Antibody Fv mutations against a Desulfobotulus nucleotidyltransferase domain-containing protein

The target is a nucleotidyltransferase domain-containing protein from Desulfobotulus, possibly a single domain of it.

Target sequence: MEGDRAFGLPDGVLAKIIEAVFACEGVRELLLFGSRAKGNFRTGSDIDLALVGEGLTLKDLNRIRVRLDDLCLPYTIDLVDYGNIQDLRVKAHIDRKGIVLASRNEKKAVPFCQ

Starting Fv, numbered sequentially along each chain: VH: EVQLVESGGGLIQPGGSLRLSCAASGFTLRPDYMSWVRQAPGKGLEWVSVIWRLDETFYADSVKGRFTISRDNSKNTLYLQMSSLRAEDTAVYYCARDYNILDHYWGQGTMVTVSS VL: DIQMTQSPFTLSASVGDRVTITCRASQSIDDDLNWYQQKPGKAPKLLIYAADRLASGVPSRFSGSESGTDFTLTISSLQPEDFATYYCQQDYDVIVTFGQGTKVEIK

Folding the sequences together gives this model.
Amino acid sequence: MEGDRAFGLPDGVLAKIIEAVFACEGVRELLLFGSRAKGNFRTGSDIDLALVGEGLTLKDLNRIRVRLDDLCLPYTIDLVDYGNIQDLRVKAHIDRKGIVLASRNEKKAVPFCQ
Amino acid sequence: EVQLVESGGGLIQPGGSLRLSCAASGFTLRPDYMSWVRQAPGKGLEWVSVIWRLDETFYADSVKGRFTISRDNSKNTLYLQMSSLRAEDTAVYYCARDYNILDHYWGQGTMVTVSS
Amino acid sequence: DIQMTQSPFTLSASVGDRVTITCRASQSIDDDLNWYQQKPGKAPKLLIYAADRLASGVPSRFSGSESGTDFTLTISSLQPEDFATYYCQQDYDVIVTFGQGTKVEIK
């Protein structure tokens, strides 16, 4: 898949992130944006992630953040809800340059976010 | 393979209305950034409108309030509803699909002529 | 709106020539600059995105570069199929704008 190697991250990091995020049933898509998506990242660059889904709540986002923290990865992970983004240039960047890391296209028995 | 085919162009009088369609074919499993771009005869390209992932829409000032972009994902079709048409709206209208920064697809265009 | 000023308006060249087209943005647009090629009667085709990245299937004779708000499209050795009109486009802002175009003609 196009997201696993091209973003300056060790093998398996993205897979762990995707698994943690999609444990929340309400998430339909996960996108990478920011410097890693543009290709101008540095070794210590953040992992900027956008969630697309219906009815994602603050509780949902916080639970996902906890799951991501539990991975104990040596990266800062910034997670935003696409539908709640107020800065239109950030939203434009995500729509134009964001890279879909994964989408929910098959039913699996995954834990609900709540 | 993704194809975009515009239709609905034609000759219309000033003040009239017209609905353009852009039929997409090929598998699309994800929301896309889709837009309309027009080109008046002998002139350059002018961006008209865009629809984003959650159906948020934006318009060039020249068409704001007169044109409406919309999408029917069940039919894989983009629309441009044009009203209060003016002579300066005369152009070839292209639809374009941005899947990501690496893939840009354009239709062949449909001609709209606004003349009495 | 962000204005994109393209130069030259028309350029005459021969097969094999090195061709350079410039585009200046009216404000900083980061690297959010695309180049399109359009042949008569055809839709535009993306050549370069993010200022300097080749689109899929585009020959390596095309290249892009940036310096501040100045952007350059270069064709290292012009081929017969490269006679066309070229447009720059910024997609930094919510409102997208194009340059006025550069027609590359046979000398």

All structures and binding effects described here are computed, and none has been measured.

Step 1 combines VL D91->E and VL Y92->D, and predicted affinity falls relative to the starting design. Both sit in CDR-L3. Glutamate at 91 preserves the salt bridge to target K97 and the backbone hydrogen bond to target R96. Aspartate at 92 forms a salt bridge with target R89, which the tyrosine had both hydrogen-bonded to and leaned against. The charge pair may be a poor substitute for that ring contact, although the longer side chain at 91 could also be responsible.

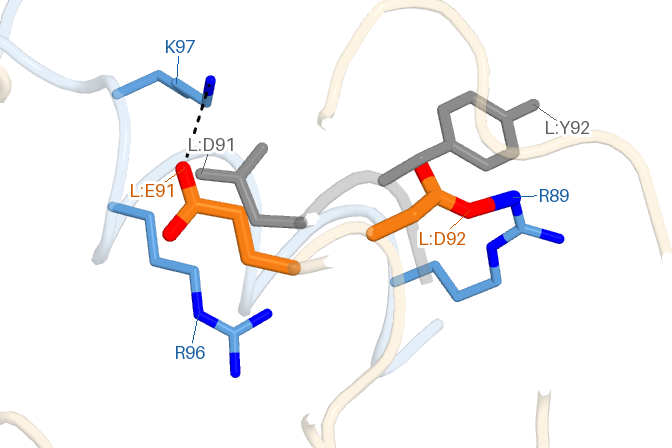
VL D91->E and Y92->D near target R89, R96 and K97, with old side chains in gray, new ones in orange and target residues in blue. Dashes in these pictures mark polar contacts in a single prediction; some don't hold up in repeat predictions, and the text doesn't count them.

In step 2, VH R53->S, VH L54->R and VL V96->F reduce predicted binding. In CDR-H2, VH R53 had bridged the acidic target residues E29 and D95, and both it and VH L54 lay against target Y82. Neither replacement holds a steady contact. The phenylalanine in CDR-L3 meets target R96 more fully than valine did, apparently too little to compensate. The starting design remains the best design so far.

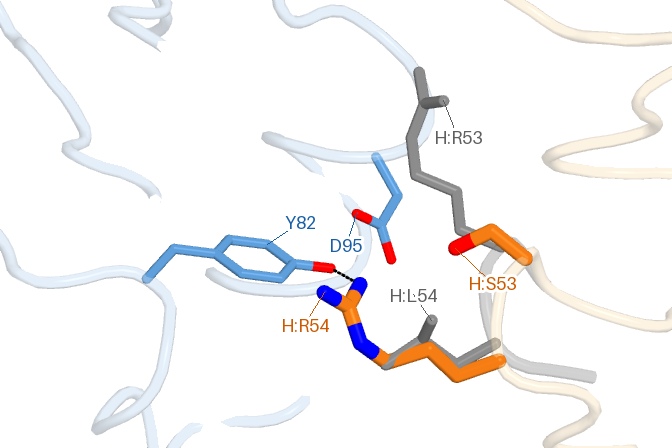
VH R53->S and L54->R near target Y82 and D95, with the old binder laid onto the new pose.

Step 3 makes VH W52->L and VH Y99->A, and predicted affinity rises. The CDR-H2 tryptophan covered target K91, A92 and D95, whereas leucine reaches only D95. In CDR-H3, alanine grazes target R96 and K97 where tyrosine had no stable contact. VH R53 gains a backbone hydrogen bond to target D95 and VL V94 meets target A92, while VL Y92 loses its hydrogen bond to target R89. Removing bulk may let the loops settle closer. Both mutations are carried forward.

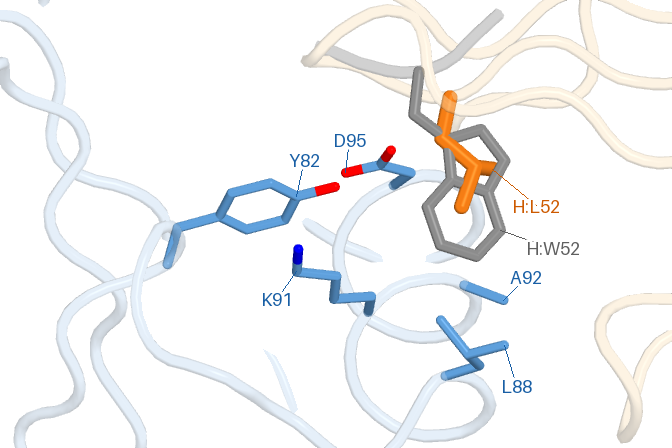
VH W52->L with target Y82, L88, K91, A92 and D95.

The mutations of step 4, VH Y33->Q, VL Y92->E and VL V94->Y, are expected to hurt greatly. Glutamine in CDR-H1 keeps the contact with target D95 but loses target R96, and glutamate at VL 92 only brushes target R89. Tyrosine at VL 94 reaches target L88 but gives up valine's contact with target A92 and backbone hydrogen bond to R96. Although VL D30 gains a salt bridge to target K38, the weaker hold on R96 from both chains plausibly matters more.

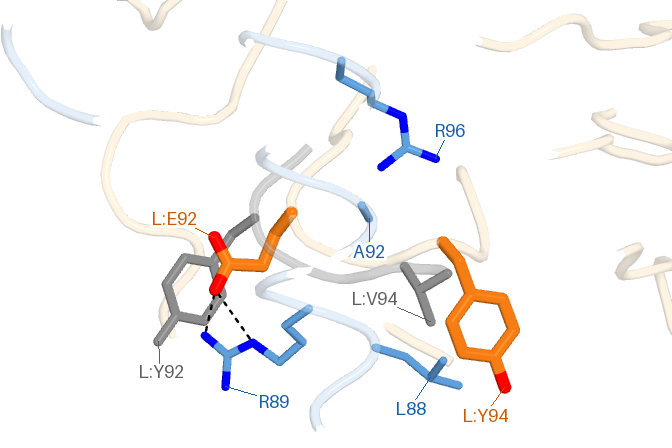
VL V94->Y and Y92->E beside target L88, R89, A92 and R96.

With VH Y33->L, VH D98->E and VH L102->E in step 5, predicted binding is improved. Leucine retains the tyrosine's contacts with target D95 and R96. In CDR-H3, glutamate at 98, one methylene longer than aspartate, reaches a salt bridge with R96, while position 102 has no steady contact before or after. VH I101 now rests against target K97 and VL R53 hydrogen-bonds to the backbone of target K38, though VH L52 leaves D95. The credit cannot be divided, and all three mutations enter the best design so far.

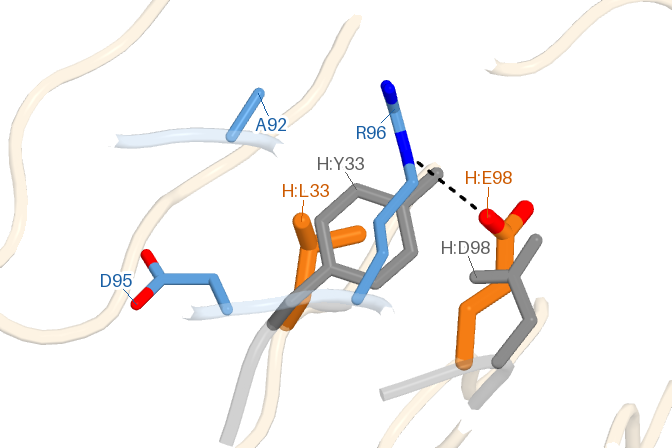
VH Y33->L and D98->E with target A92, D95 and R96.

Step 6 introduces VH I101->T, VL Y92->I and VL D93->P, and predicted affinity falls sharply. VH I101 had lain against target K38 and K97, its backbone hydrogen-bonded to that of target R96; the smaller, polar threonine keeps none of this. Isoleucine at VL 92 loses target R89. Proline touches target R89, A92 and H93, but it has no amide hydrogen, and the backbone bond from VL 93 to R96 disappears. New nonpolar contacts elsewhere seem not to replace these anchors.

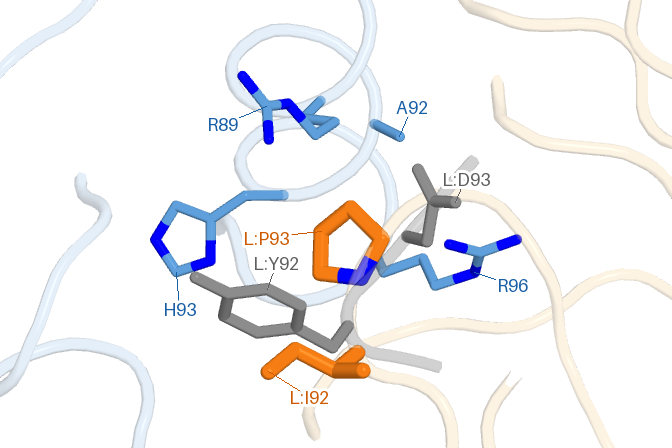
VL D93->P and Y92->I near target R89, A92, H93 and R96.

After VH E98->Q, VH A99->R and VL D32->Q in step 7, predicted binding is essentially unchanged. Glutamine at VH 98 trades the salt bridge for contact with target R96 and a hydrogen bond to its backbone. Position 99 stays marginal. In CDR-L1, salt bridges to target K38 and K97 give way to a hydrogen bond with K97. Neutral polar groups appear able to stand in for these acids, but the mutations are not kept.

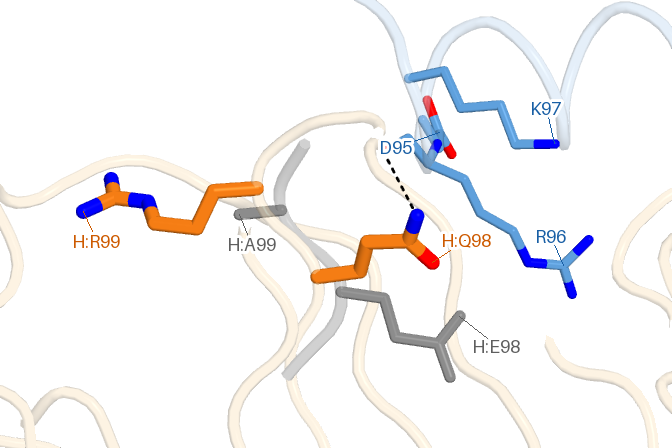
VH E98->Q and A99->R with target D95, R96 and K97.

Predicted affinity falls in step 8, which pairs VH R53->Y with VL V94->W. The arginine had salt bridges to target E29 and D95, a backbone hydrogen bond to D95, and contacts with target L31 and Y82. Tyrosine retains only L31. Tryptophan spreads across target L88, K91, A92 and D95, hydrogen-bonds to D95 and keeps the backbone bond to target R96. This broader coverage suggests that the cost lies in losing the arginine.

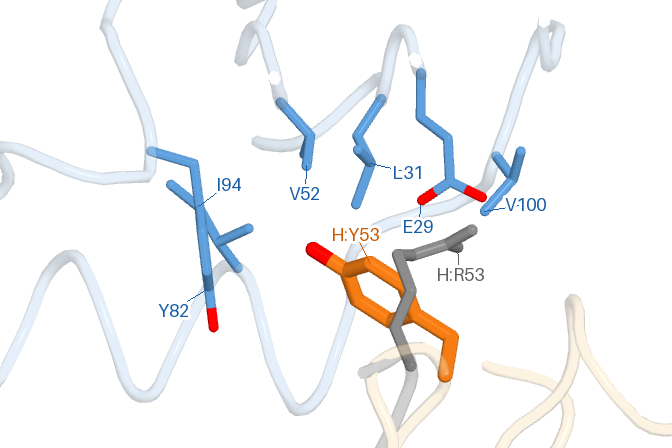
VH R53->Y near target E29, L31, V52 and Y82, with the old binder laid onto the new pose.

Step 9 tries VH R53->P, VH E56->M and VL D91->G, and predicted binding is greatly reduced. The model cannot place this Fv reliably, so its contacts cannot be interpreted. The original residues formed salt bridges with target E29 and D95, K91, and K97, respectively. Removing these charges together, while altering backbone flexibility with proline and glycine, may leave too little to orient the binder.

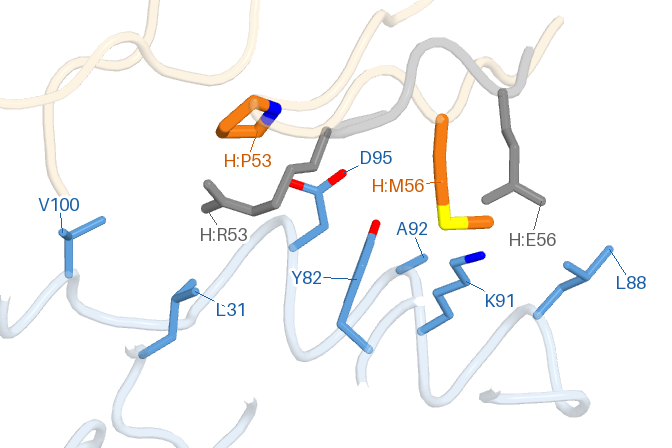
VH R53->P and E56->M with target Y82, K91 and D95.

VH L33->R and VH I101->T, in step 10, are expected to hurt badly. Arginine still touches target D95 but places a positive charge beside target R96, where leucine offered a nonpolar surface. Threonine again loses the contacts with target K38, R96 and K97. VL D32 and VL R53 also release K38, and VH R53 loses its backbone bond to D95. Charge repulsion and the missing isoleucine probably both contribute.

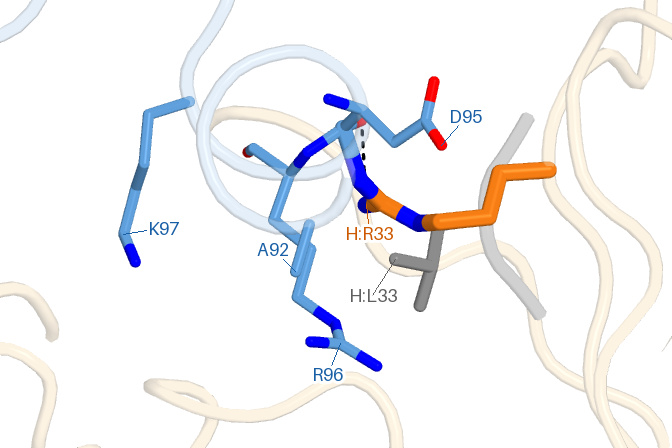
VH L33->R beside target A92, D95, R96 and K97.

In step 11, VH R53->Y, VL D91->G and VL Y92->W bring a large fall in predicted affinity. This time tyrosine hydrogen-bonds to target E29, contacts target V52 and Y82 and keeps the backbone bond to target D95, but it cannot form salt bridges. Glycine preserves the backbone bond to target R96 while losing the side-chain contact there and the salt bridge to target K97. Tryptophan still covers target R89, so the lost charge pairs are the likelier cause.

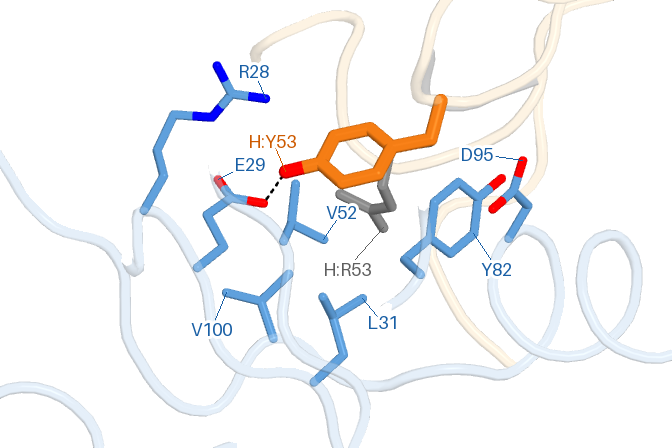
VH R53->Y with target E29, V52, Y82 and D95.

Step 12 brings together VH R53->N, VL D32->W and VL Y92->A, and predicted binding is much reduced. Asparagine, like the preceding tyrosine, offers target E29 a hydrogen bond in place of a charge. Tryptophan lies against target H93 and K97 without aspartate's salt bridges to K38 and K97, and alanine scarcely reaches target R89. Step 7 tolerated a neutral residue at VL 32, so ring bulk or the other two mutations may explain the difference.

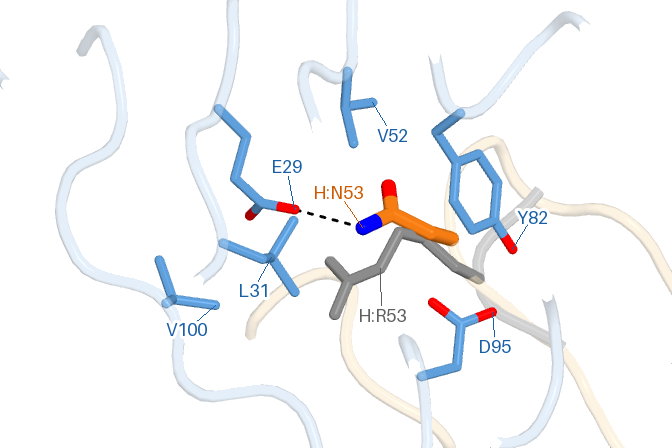
VH R53->N with target E29, V52, Y82 and D95.

For step 13, VH R53->V, VH E98->R and VL R53->T lower predicted affinity. Valine keeps only contact and a backbone bond with target D95, although VH R30 takes over a salt bridge to target E29. Arginine at VH 98 hydrogen-bonds to the backbone of target R96 but brings like charges together. Threonine in CDR-L2 loses the hydrogen bond to the backbone of target K38, probably because it is too short.

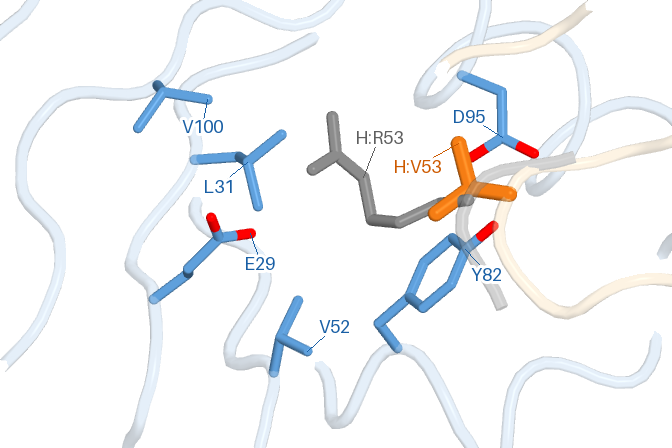
VH R53->V near target E29, L31, Y82 and D95.

Step 14 makes VH R53->M, VH N100->E and VH I101->E, which are expected to hurt substantially. Methionine contacts target Y82 and D95 and keeps the backbone bond, but pairs with neither acid. Position 100 goes from marginal contact to no steady contact. Glutamate at 101 only skims target K38 and loses target K97 and the backbone bond to R96. Despite their charge, these lysines seem to suit a nonpolar partner at 101, presumably through their aliphatic stems.

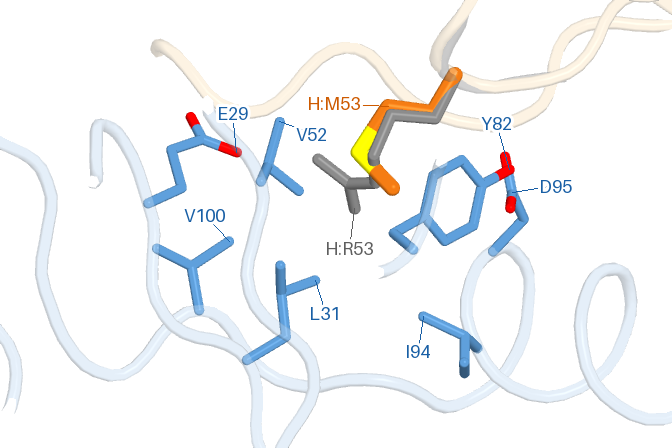
VH R53->M with target E29, L31, Y82 and D95.

Predicted binding stays about the same in step 15, with VH E56->I, VH E98->D and VH I101->M. Isoleucine replaces the salt bridge to target K91 with nonpolar contact, and the shorter aspartate loses the bridge to target R96. Methionine reproduces the contacts of I101 with target K38, K97 and the R96 backbone. Neither lost salt bridge appears essential, which cautions against crediting step 5 to E98 alone. The step 5 design is retained.

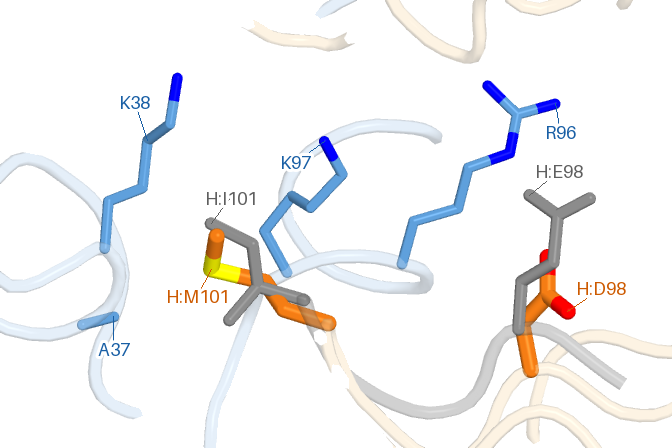
VH I101->M and E98->D with target A37, K38, R96 and K97.

Step 16 applies VH F58->S, VH N100->G and VH I101->L, and predicted affinity rises. Leucine keeps the contacts with target K38 and K97, while the backbone-to-backbone hydrogen bond with target R96 shifts from position 101 to the glycine, whose flexibility may ease the fit of CDR-H3. Serine in CDR-H2 gives up phenylalanine's contact with target L88, but VH E56 now touches L88 and VH L52 meets target A92. The three mutations pass together into the best design so far.

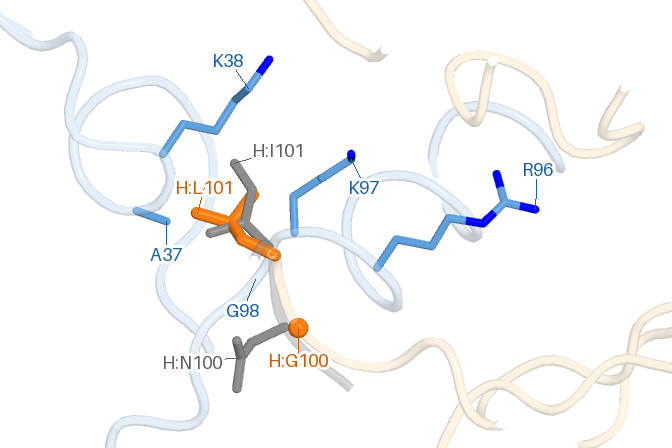
VH I101->L and N100->G with target K38, R96, K97 and G98.

In step 17, VH R53->I and VH L54->H reduce predicted binding. Isoleucine retains contact and a backbone bond with target D95 but loses the salt bridges and the contacts with target L31 and Y82. Histidine sits against Y82 as leucine did. Added contacts from VH L52 and VH E98 apparently do not offset the missing arginine, and neither mutation is kept.

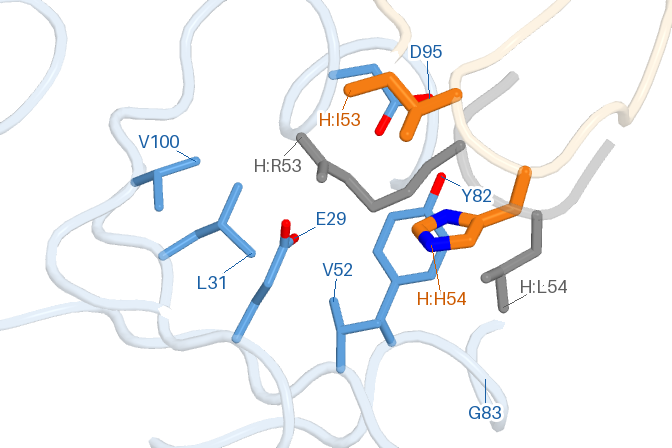
VH R53->I and L54->H near target E29, L31, Y82 and D95.

The best design overall comes from step 16 and carries VH Y33->L, W52->L, F58->S, D98->E, Y99->A, N100->G, I101->L and L102->E, with VL unchanged. Its predicted binding is greatly improved over the start, and its interface is modelled with confidence.

Final design: VH: EVQLVESGGGLIQPGGSLRLSCAASGFTLRPDLMSWVRQAPGKGLEWVSVILRLDETSYADSVKGRFTISRDNSKNTLYLQMSSLRAEDTAVYYCAREAGLEDHYWGQGTMVTVSS VL: DIQMTQSPFTLSASVGDRVTITCRASQSIDDDLNWYQQKPGKAPKLLIYAADRLASGVPSRFSGSESGTDFTLTISSLQPEDFATYYCQQDYDVIVTFGQGTKVEIK

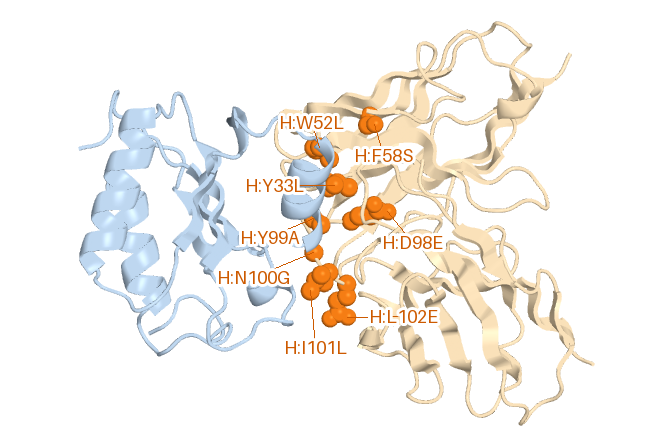
The whole final complex, with the target in pale blue, the binder in pale orange and side chains that differ from the start as orange spheres.

The predictions favor a binder centered on target D95, R96 and K97, with backbone hydrogen bonds to R96 from VH G100 and VL D91, D93 and V94. They favor arginine at VH 53 to pair with target E29 and D95, aspartate at VL 91 for target K97, and tyrosine at VL 92 against target R89. Every step replacing one of these three lowers predicted affinity, though always alongside other mutations. Nonpolar side chains are favored at VH 101, where leucine, isoleucine or methionine meets target K38 and K97, and compact ones at VH 33, VH 52 and VL 94. The acids at VH 56, VH 98 and VL 32 appear more replaceable. The predictions argue against positive charge at VH 33 or 98 beside target R96, polar residues at VH 101, proline at VL 93, and large rings at VL 32 or 94.